The target is small ribosomal subunit protein bS6 from an Actinomycetes bacterium.

Target sequence: MRHYEAVIIYDMAVDPQEIQVSLDKTLATISAFEGTPGSVDRWGRRTFAYEVNHKREGYYIIASFAGEPATVAELDRSLGIADEVVRHKIIRLPDNVVAARAASV

Starting binder sequence: GREEVLRLLEDPEVRKEVEELFEAYLKGDHKKVRKKIKEVAKKSKDPDEALRVLIVYGVEFDVDPEELYEELREELKSR

Predicted complex (target, then binder):
Amino acid sequence: MRHYEAVIIYDMAVDPQEIQVSLDKTLATISAFEGTPGSVDRWGRRTFAYEVNHKREGYYIIASFAGEPATVAELDRSLGIADEVVRHKIIRLPDNVVAARAASV
Amino acid sequence: GREEVLRLLEDPEVRKEVEELFEAYLKGDHKKVRKKIKEVAKKSKDPDEALRVLIVYGVEFDVDPEELYEELREELKSR
Repeated sequence: MRHYEAVIIYDMAVDPQEIQVSLDKTLATISAFEGTPGSVDRWGRRTFAYEVNHKREGYYIIASFAGEPATVAELDRSLGIADEVVRHKIIRLPDNVVAARAASV
Repeated sequence: GREEVLRLLEDPEVRKEVEELFEAYLKGDHKKVRKKIKEVAKKSKDPDEALRVLIVYGVEFDVDPEELYEELREELKSR
């Protein structure tokens, strides 16, 4: 089983309750596709560089999980079409990072 | 942890280094990319923090540098 981290940036214009619903759906999807949700780290509002685009800020959530390739594929698909998500990235964690996290529990 | 990553993200020198790395990546300058990735791995006290900084900037700059993430993972693994 592989370990992943999803960086999810939500549109600040979206209702906070809708963000929570979207997050809950994401965690449920992980479980439904043979994964195990890990930690959810709410970084909150972060401002982008002023020159980039019309959106200058977003609400950052960092979610870790364990899963299979199918878990990642479905998350990537569903987050990519979610209107409330400005951008997302899912990346596999290095084995030494996973080992370090397990040792610190 | 989170606070260390957020502090690094606010450091203008870190942002400049990541911008240069992404520029080299997009131009296909493999030698420069490899050199910079080794420097990042060597300077990192915590592999998780280095990876998180790179992921966050990739999202913010709308760059999908999957090969950079793989290369950094390999350098961190060999430490």

All structures and binding outcomes described here are computed predictions, and none is measured in an experiment.

Round 1 makes E60Q+K77Y in the binder. E60, on helix 4, forms a salt bridge with target R46, lies against F48 and hydrogen-bonds to Y60, while K77 grazes target N96. The pair is predicted to weaken binding, so the starting design remains the incumbent. No reliable bound arrangement emerges, though losing the glutamate's charge is a plausible cause.

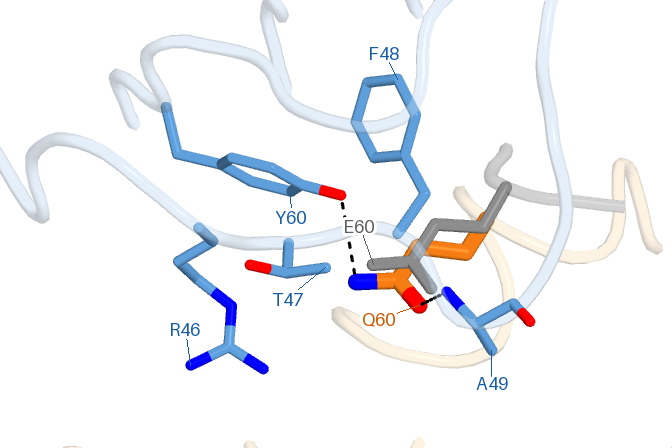
E60Q, with the old side chain in gray, the new one in orange, and target R46, F48 and Y60 in blue. The close-ups each come from a single predicted structure, whose polar contacts are dashed; some don't hold up in repeat predictions, and the text doesn't count them.

Round 2 tries R52H+V63E. R52, on helix 4, pairs with target E5 but sits near the like-charged R101; loop residue V63 brushes target K89. These edits are predicted to diminish binding and are dropped. The binder cannot be placed with confidence, but a shorter, mostly neutral histidine would probably forfeit the salt bridge.

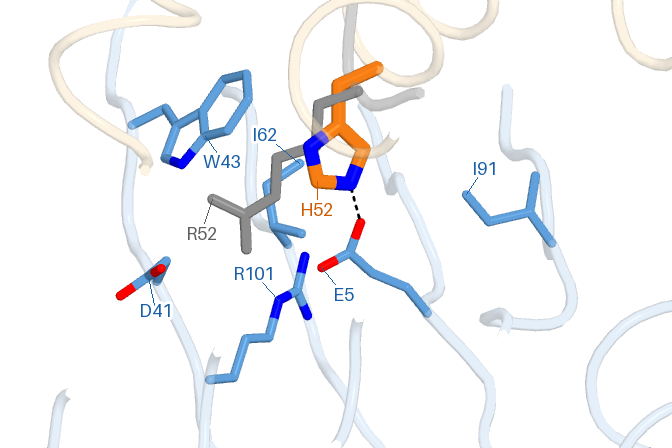
R52H with target E5, W43 and R101.

Round 3 brings V59A+E66Q. V59, on helix 4, touches target V7, I9, R87 and K89, whereas E66, on helix 5, has no stable partner. The combination is predicted to strengthen binding and becomes the incumbent. A59 keeps target V7 and K89, Q66 reaches target I91 and the R92 backbone, and binder E10 gains a salt bridge with target R46. Either edit could be responsible.

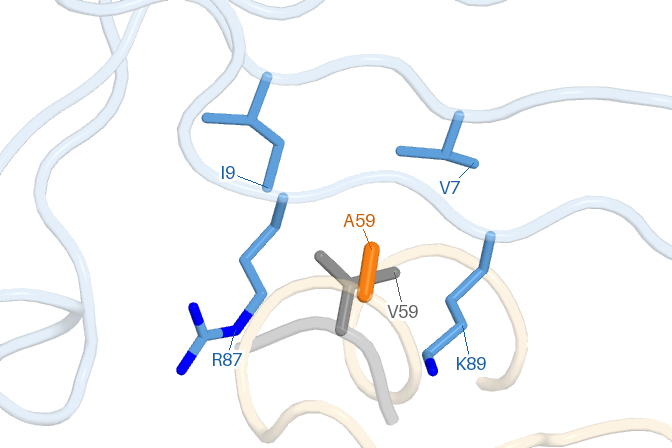
V59A with target V7, I9, R87 and K89.

In round 4, the edits are I55L+R73Y. I55, on helix 4, rests on target V7 and I91; R73, on helix 5, contacts target P94 and V97 and hydrogen-bonds to N96. Together they are predicted to boost binding, and both carry forward. Y73 preserves the arginine's contacts, while L55 adds target E5 and K89, suggesting that leucine fits these strands better.

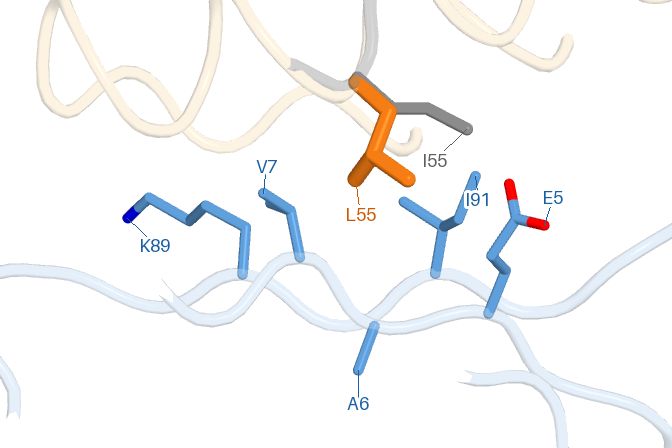
I55L with target E5, V7, K89 and I91.

Round 5 tests L6R+Y73F. L6, on helix 1, leans on target W43, and Y73 hydrogen-bonds to target N96. Binding is predicted to weaken, and the incumbent stands. R6 trades packing for a bond to the W43 backbone, and F73, lacking a hydroxyl, loses the N96 bond along with its contact to target P94. Both changes may contribute.

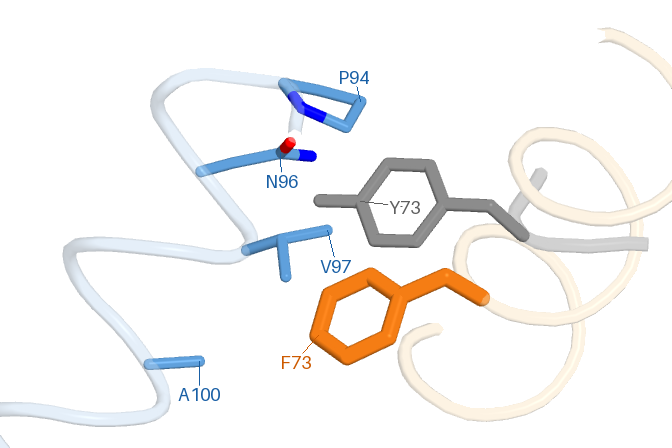
Y73F with target P94, N96 and V97.

Round 6 combines L6M+E10Q+E60K. L6 touches target W43, both glutamates pair with target R46, and E60 also hydrogen-bonds to target Y60 and the A49 backbone. The set is predicted to diminish binding sharply and is discarded. M6 retains W43, but Q10 disengages and K60 merely touches target F48. The lost polar bonds, with a new positive charge near R46, probably explain the drop.

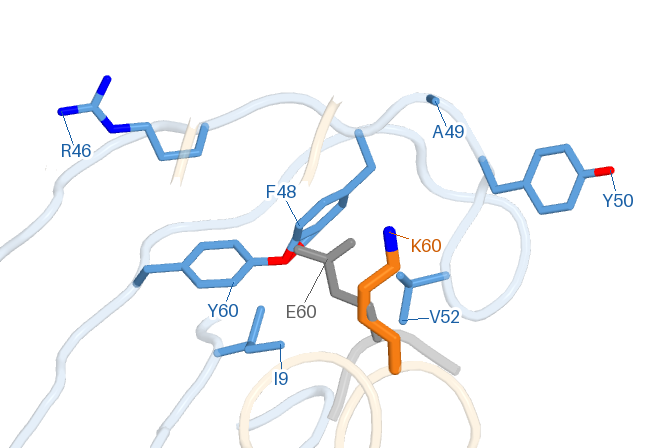
E60K with target R46, F48, A49 and Y60.

Round 7 introduces D64F+Y69H+Y73D. Loop residue D64 skims target K89, while the two helix 5 tyrosines together cover target I91, P94, N96 and V97. The edits are predicted to weaken binding and are not kept. F64 stays peripheral, H69 retains only I91, and D73 only P94. The smaller side chains likely cover this largely nonpolar patch less well.

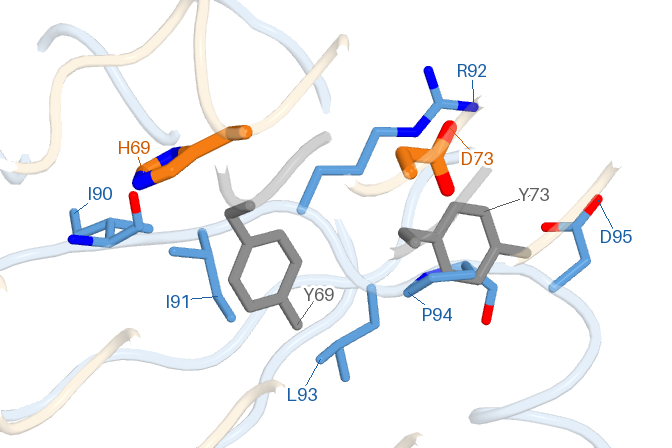
Y69H+Y73D near target I91, R92 and P94, with the old binder overlaid on the new pose.

Round 8 alters helix 4 with L55M+A59T. L55 contacts target E5, V7, K89 and I91; A59 touches K89 and bonds through its backbone to target R87. Predicted binding diminishes, leaving the incumbent in place. M55 exchanges K89 for target A6, and T59 adds target V7, I9 and H88, but binder V56 loses target Y60. A branched residue at 59 may hinder the helix's seating, consistent with round 3.

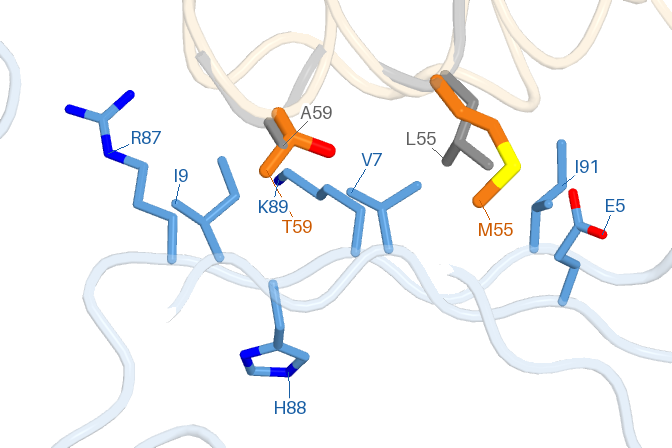
L55M+A59T with target V7, I9, R87, K89 and I91.

Round 9 applies L9E+E10Y to helix 1, where L9 lies against target W43 and R46, and E10 pairs with R46. This is predicted to weaken binding and is set aside. Neither new residue holds a contact, the binder shifts, and its R2 leaves target D41, R42 and W43. The original pair therefore seems to anchor the helix.

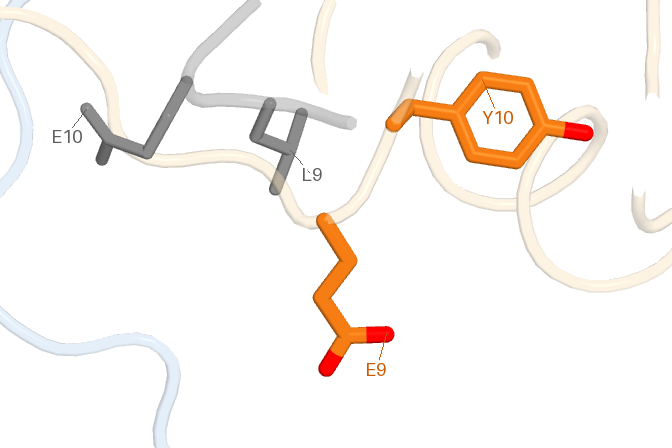
L9E+E10Y, with the old binder overlaid on the new pose and no target residue near enough to draw.

Round 10 makes L6Y+V56A+V63L. L6 touches target W43, V56 on helix 4 spans target W43 and Y60, and V63 grazes target K89. The trio is predicted to diminish binding, so the incumbent stays. Y6 adds bonds to the target backbone and L63 remains marginal, but A56 and E60 lose their respective packing and hydrogen bond with target Y60. Alanine may be too small here.

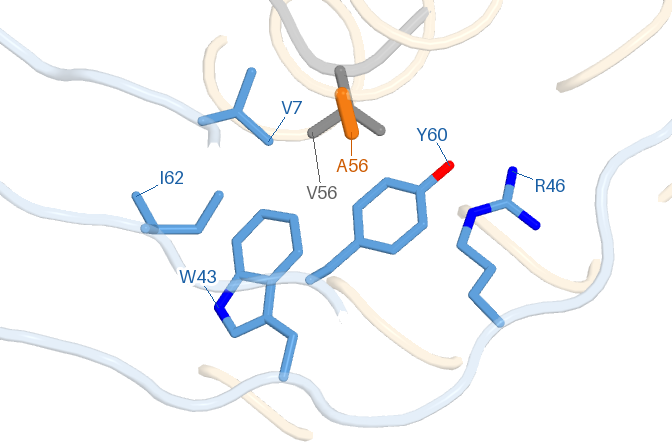
V56A with target W43, Y60 and I62.

Round 11 tries R2Y+R15L+Q66N. R2 engages target D41, R42 and W43, R15 on helix 2 touches target A49, and Q66 bonds to the target R92 backbone. Predicted binding is essentially unchanged, and the edits are not adopted. Y2 keeps its packing without the polar bonds, L15 disengages, and N66 adds a bond to the target I90 backbone. Gains and losses may cancel.

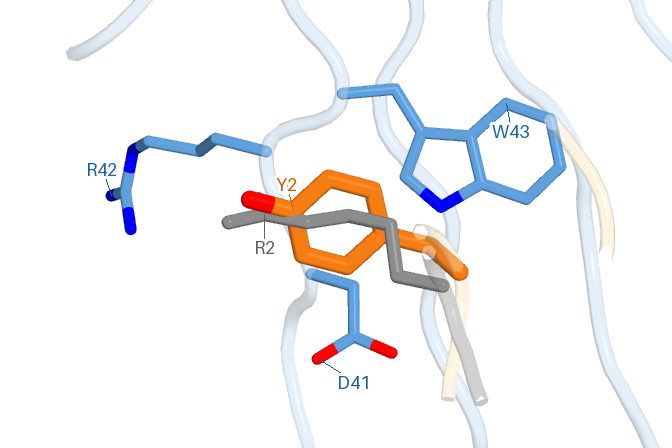
R2Y with target D41, R42 and W43.

Round 12 tests E19R+F61M+Y69K. E19 on helix 2 hydrogen-bonds to target Y50, F61 on helix 4 rests against that same ring, and Y69 covers target I91 and P94. The set is predicted to boost binding greatly and becomes the incumbent. R19 has no lasting contact, M61 keeps Y50, and K69 lies along I91 while bonding to the target R92 backbone. That bond may help, but no edit is isolated, and the contacts hardly explain so large a gain, especially as binder E60 loses its salt bridge with target R46.

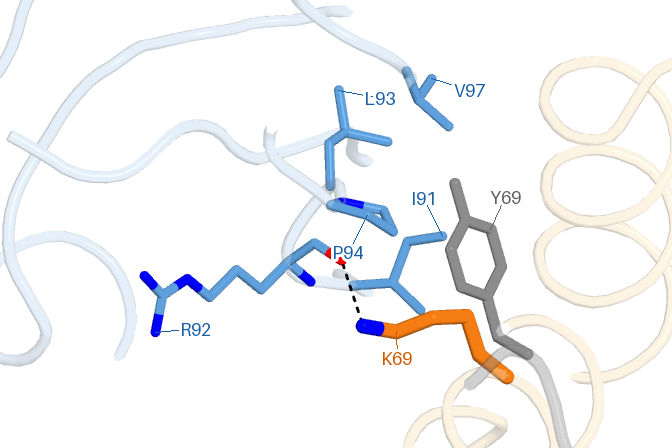
Y69K with target I91, R92 and P94.

In round 13, E23K+K77A changes residues on helices 2 and 5 that have no persistent target partner. Binding is predicted to weaken, and both edits are dropped. The replacements also stay clear of the target. Binder E60 loses its packing against target A49, but the contacts offer no clear explanation.

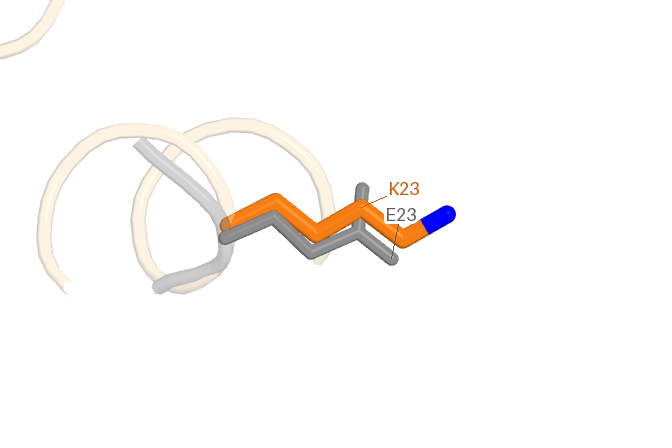
E23K, with no target residue near enough to draw.

Round 14 makes L51A+E71I. L51, on helix 4, sits against target P94, while E71, on helix 5, has no regular contact. The pair is predicted to diminish binding and is rejected. A51 only brushes target I91, I71 stays unengaged, and binder Y73 loses its bond to target N96. Reduced nonpolar packing at P94 is a likely cost.

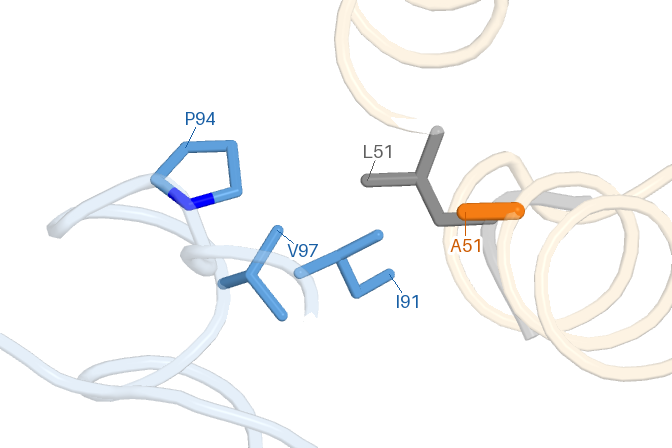
L51A with target I91, P94 and V97.

Round 15 combines L51A+L54I+K69V. L51 touches target P94, nearby L54 has no stable target contact, and K69 engages target I91 and R92. Predicted binding weakens, and the incumbent holds. Neither A51 nor I54 engages the target, while V69 keeps I91 but cannot donate the hydrogen bond to R92. Shortening at 51 and 69 probably accounts for the loss.

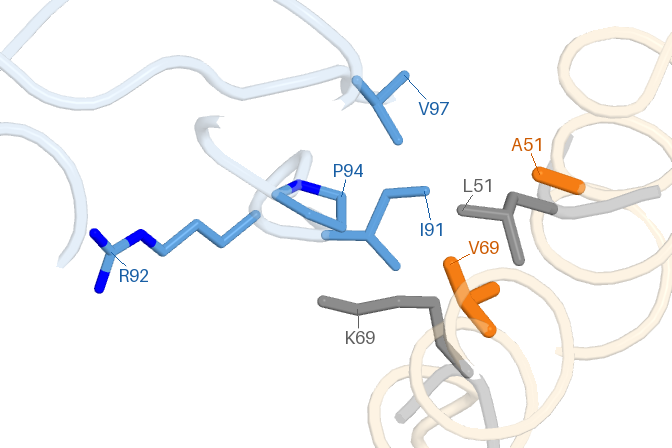
L51A+K69V with target I91, R92 and P94.

Round 16 introduces R15L+D48F+E60N. R15 bonds to the target A49 backbone, D48 on helix 4 pairs with target R101, and E60 hydrogen-bonds to target Y60 and the A49 and Y50 backbone. The edits are predicted to weaken binding severely and are discarded. L15 scarcely reaches A49, F48 swaps its salt bridge for wider packing, and N60 keeps the Y60 bond but leaves that backbone and contacts target R56. Since R15L appears tolerated in round 11, the other two edits are the likelier causes.

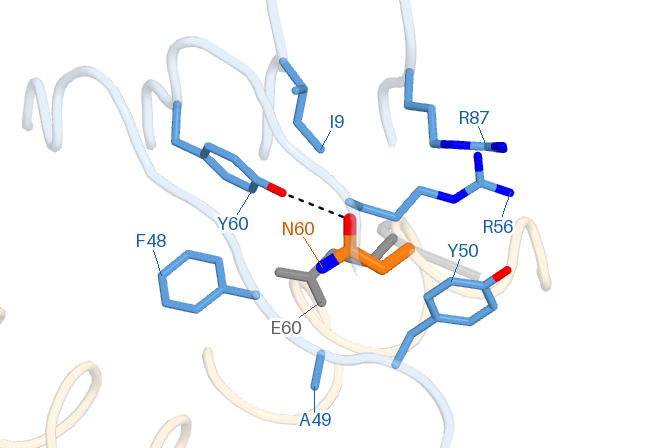
E60N with target A49, Y50, R56 and Y60.

The best design overall carries V59A+E66Q, I55L+R73Y and E19R+F61M+Y69K, which together are predicted to strengthen binding greatly over the start, with a confidently modelled interface.

Final binder sequence: GREEVLRLLEDPEVRKEVRELFEAYLKGDHKKVRKKIKEVAKKSKDPDEALRVLLVYGAEMDVDPQELKEELYEELKSR

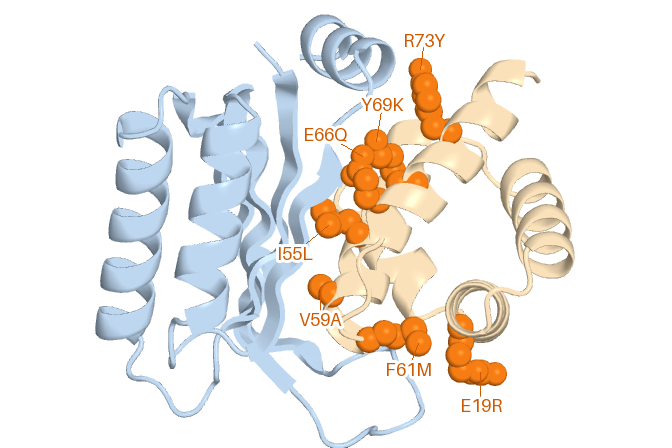
The final complex, with the target in pale blue, the binder in pale orange, and side chains that differ from the start as orange spheres.

The predictions favor a binder whose helix 4 lays nonpolar side chains on the target: leucine at 55 over V7 and I91, valine at 56 against W43 and Y60, leucine at 51 on P94, and a small alanine at 59. They also favor glutamate at 60, which bonds to target Y60 and the loop backbone at A49 and Y50. Helix 1 contributes leucines at 6 and 9 against target W43, while binder E10, D48 and R52 complement target R46, R101 and E5, respectively. Helix 5 fares best with hydrogen-bond donors at 66 and 69 for the target R92 backbone, and tyrosine at 73 for target P94 and N96.

Because every round combines edits, these preferences remain inferences. The predictions argue against replacing binder E60 with a neutral or positive residue, shrinking positions 51 or 56, placing charges at 6 or 9, or giving up the hydrogen bonds at 69 and 73.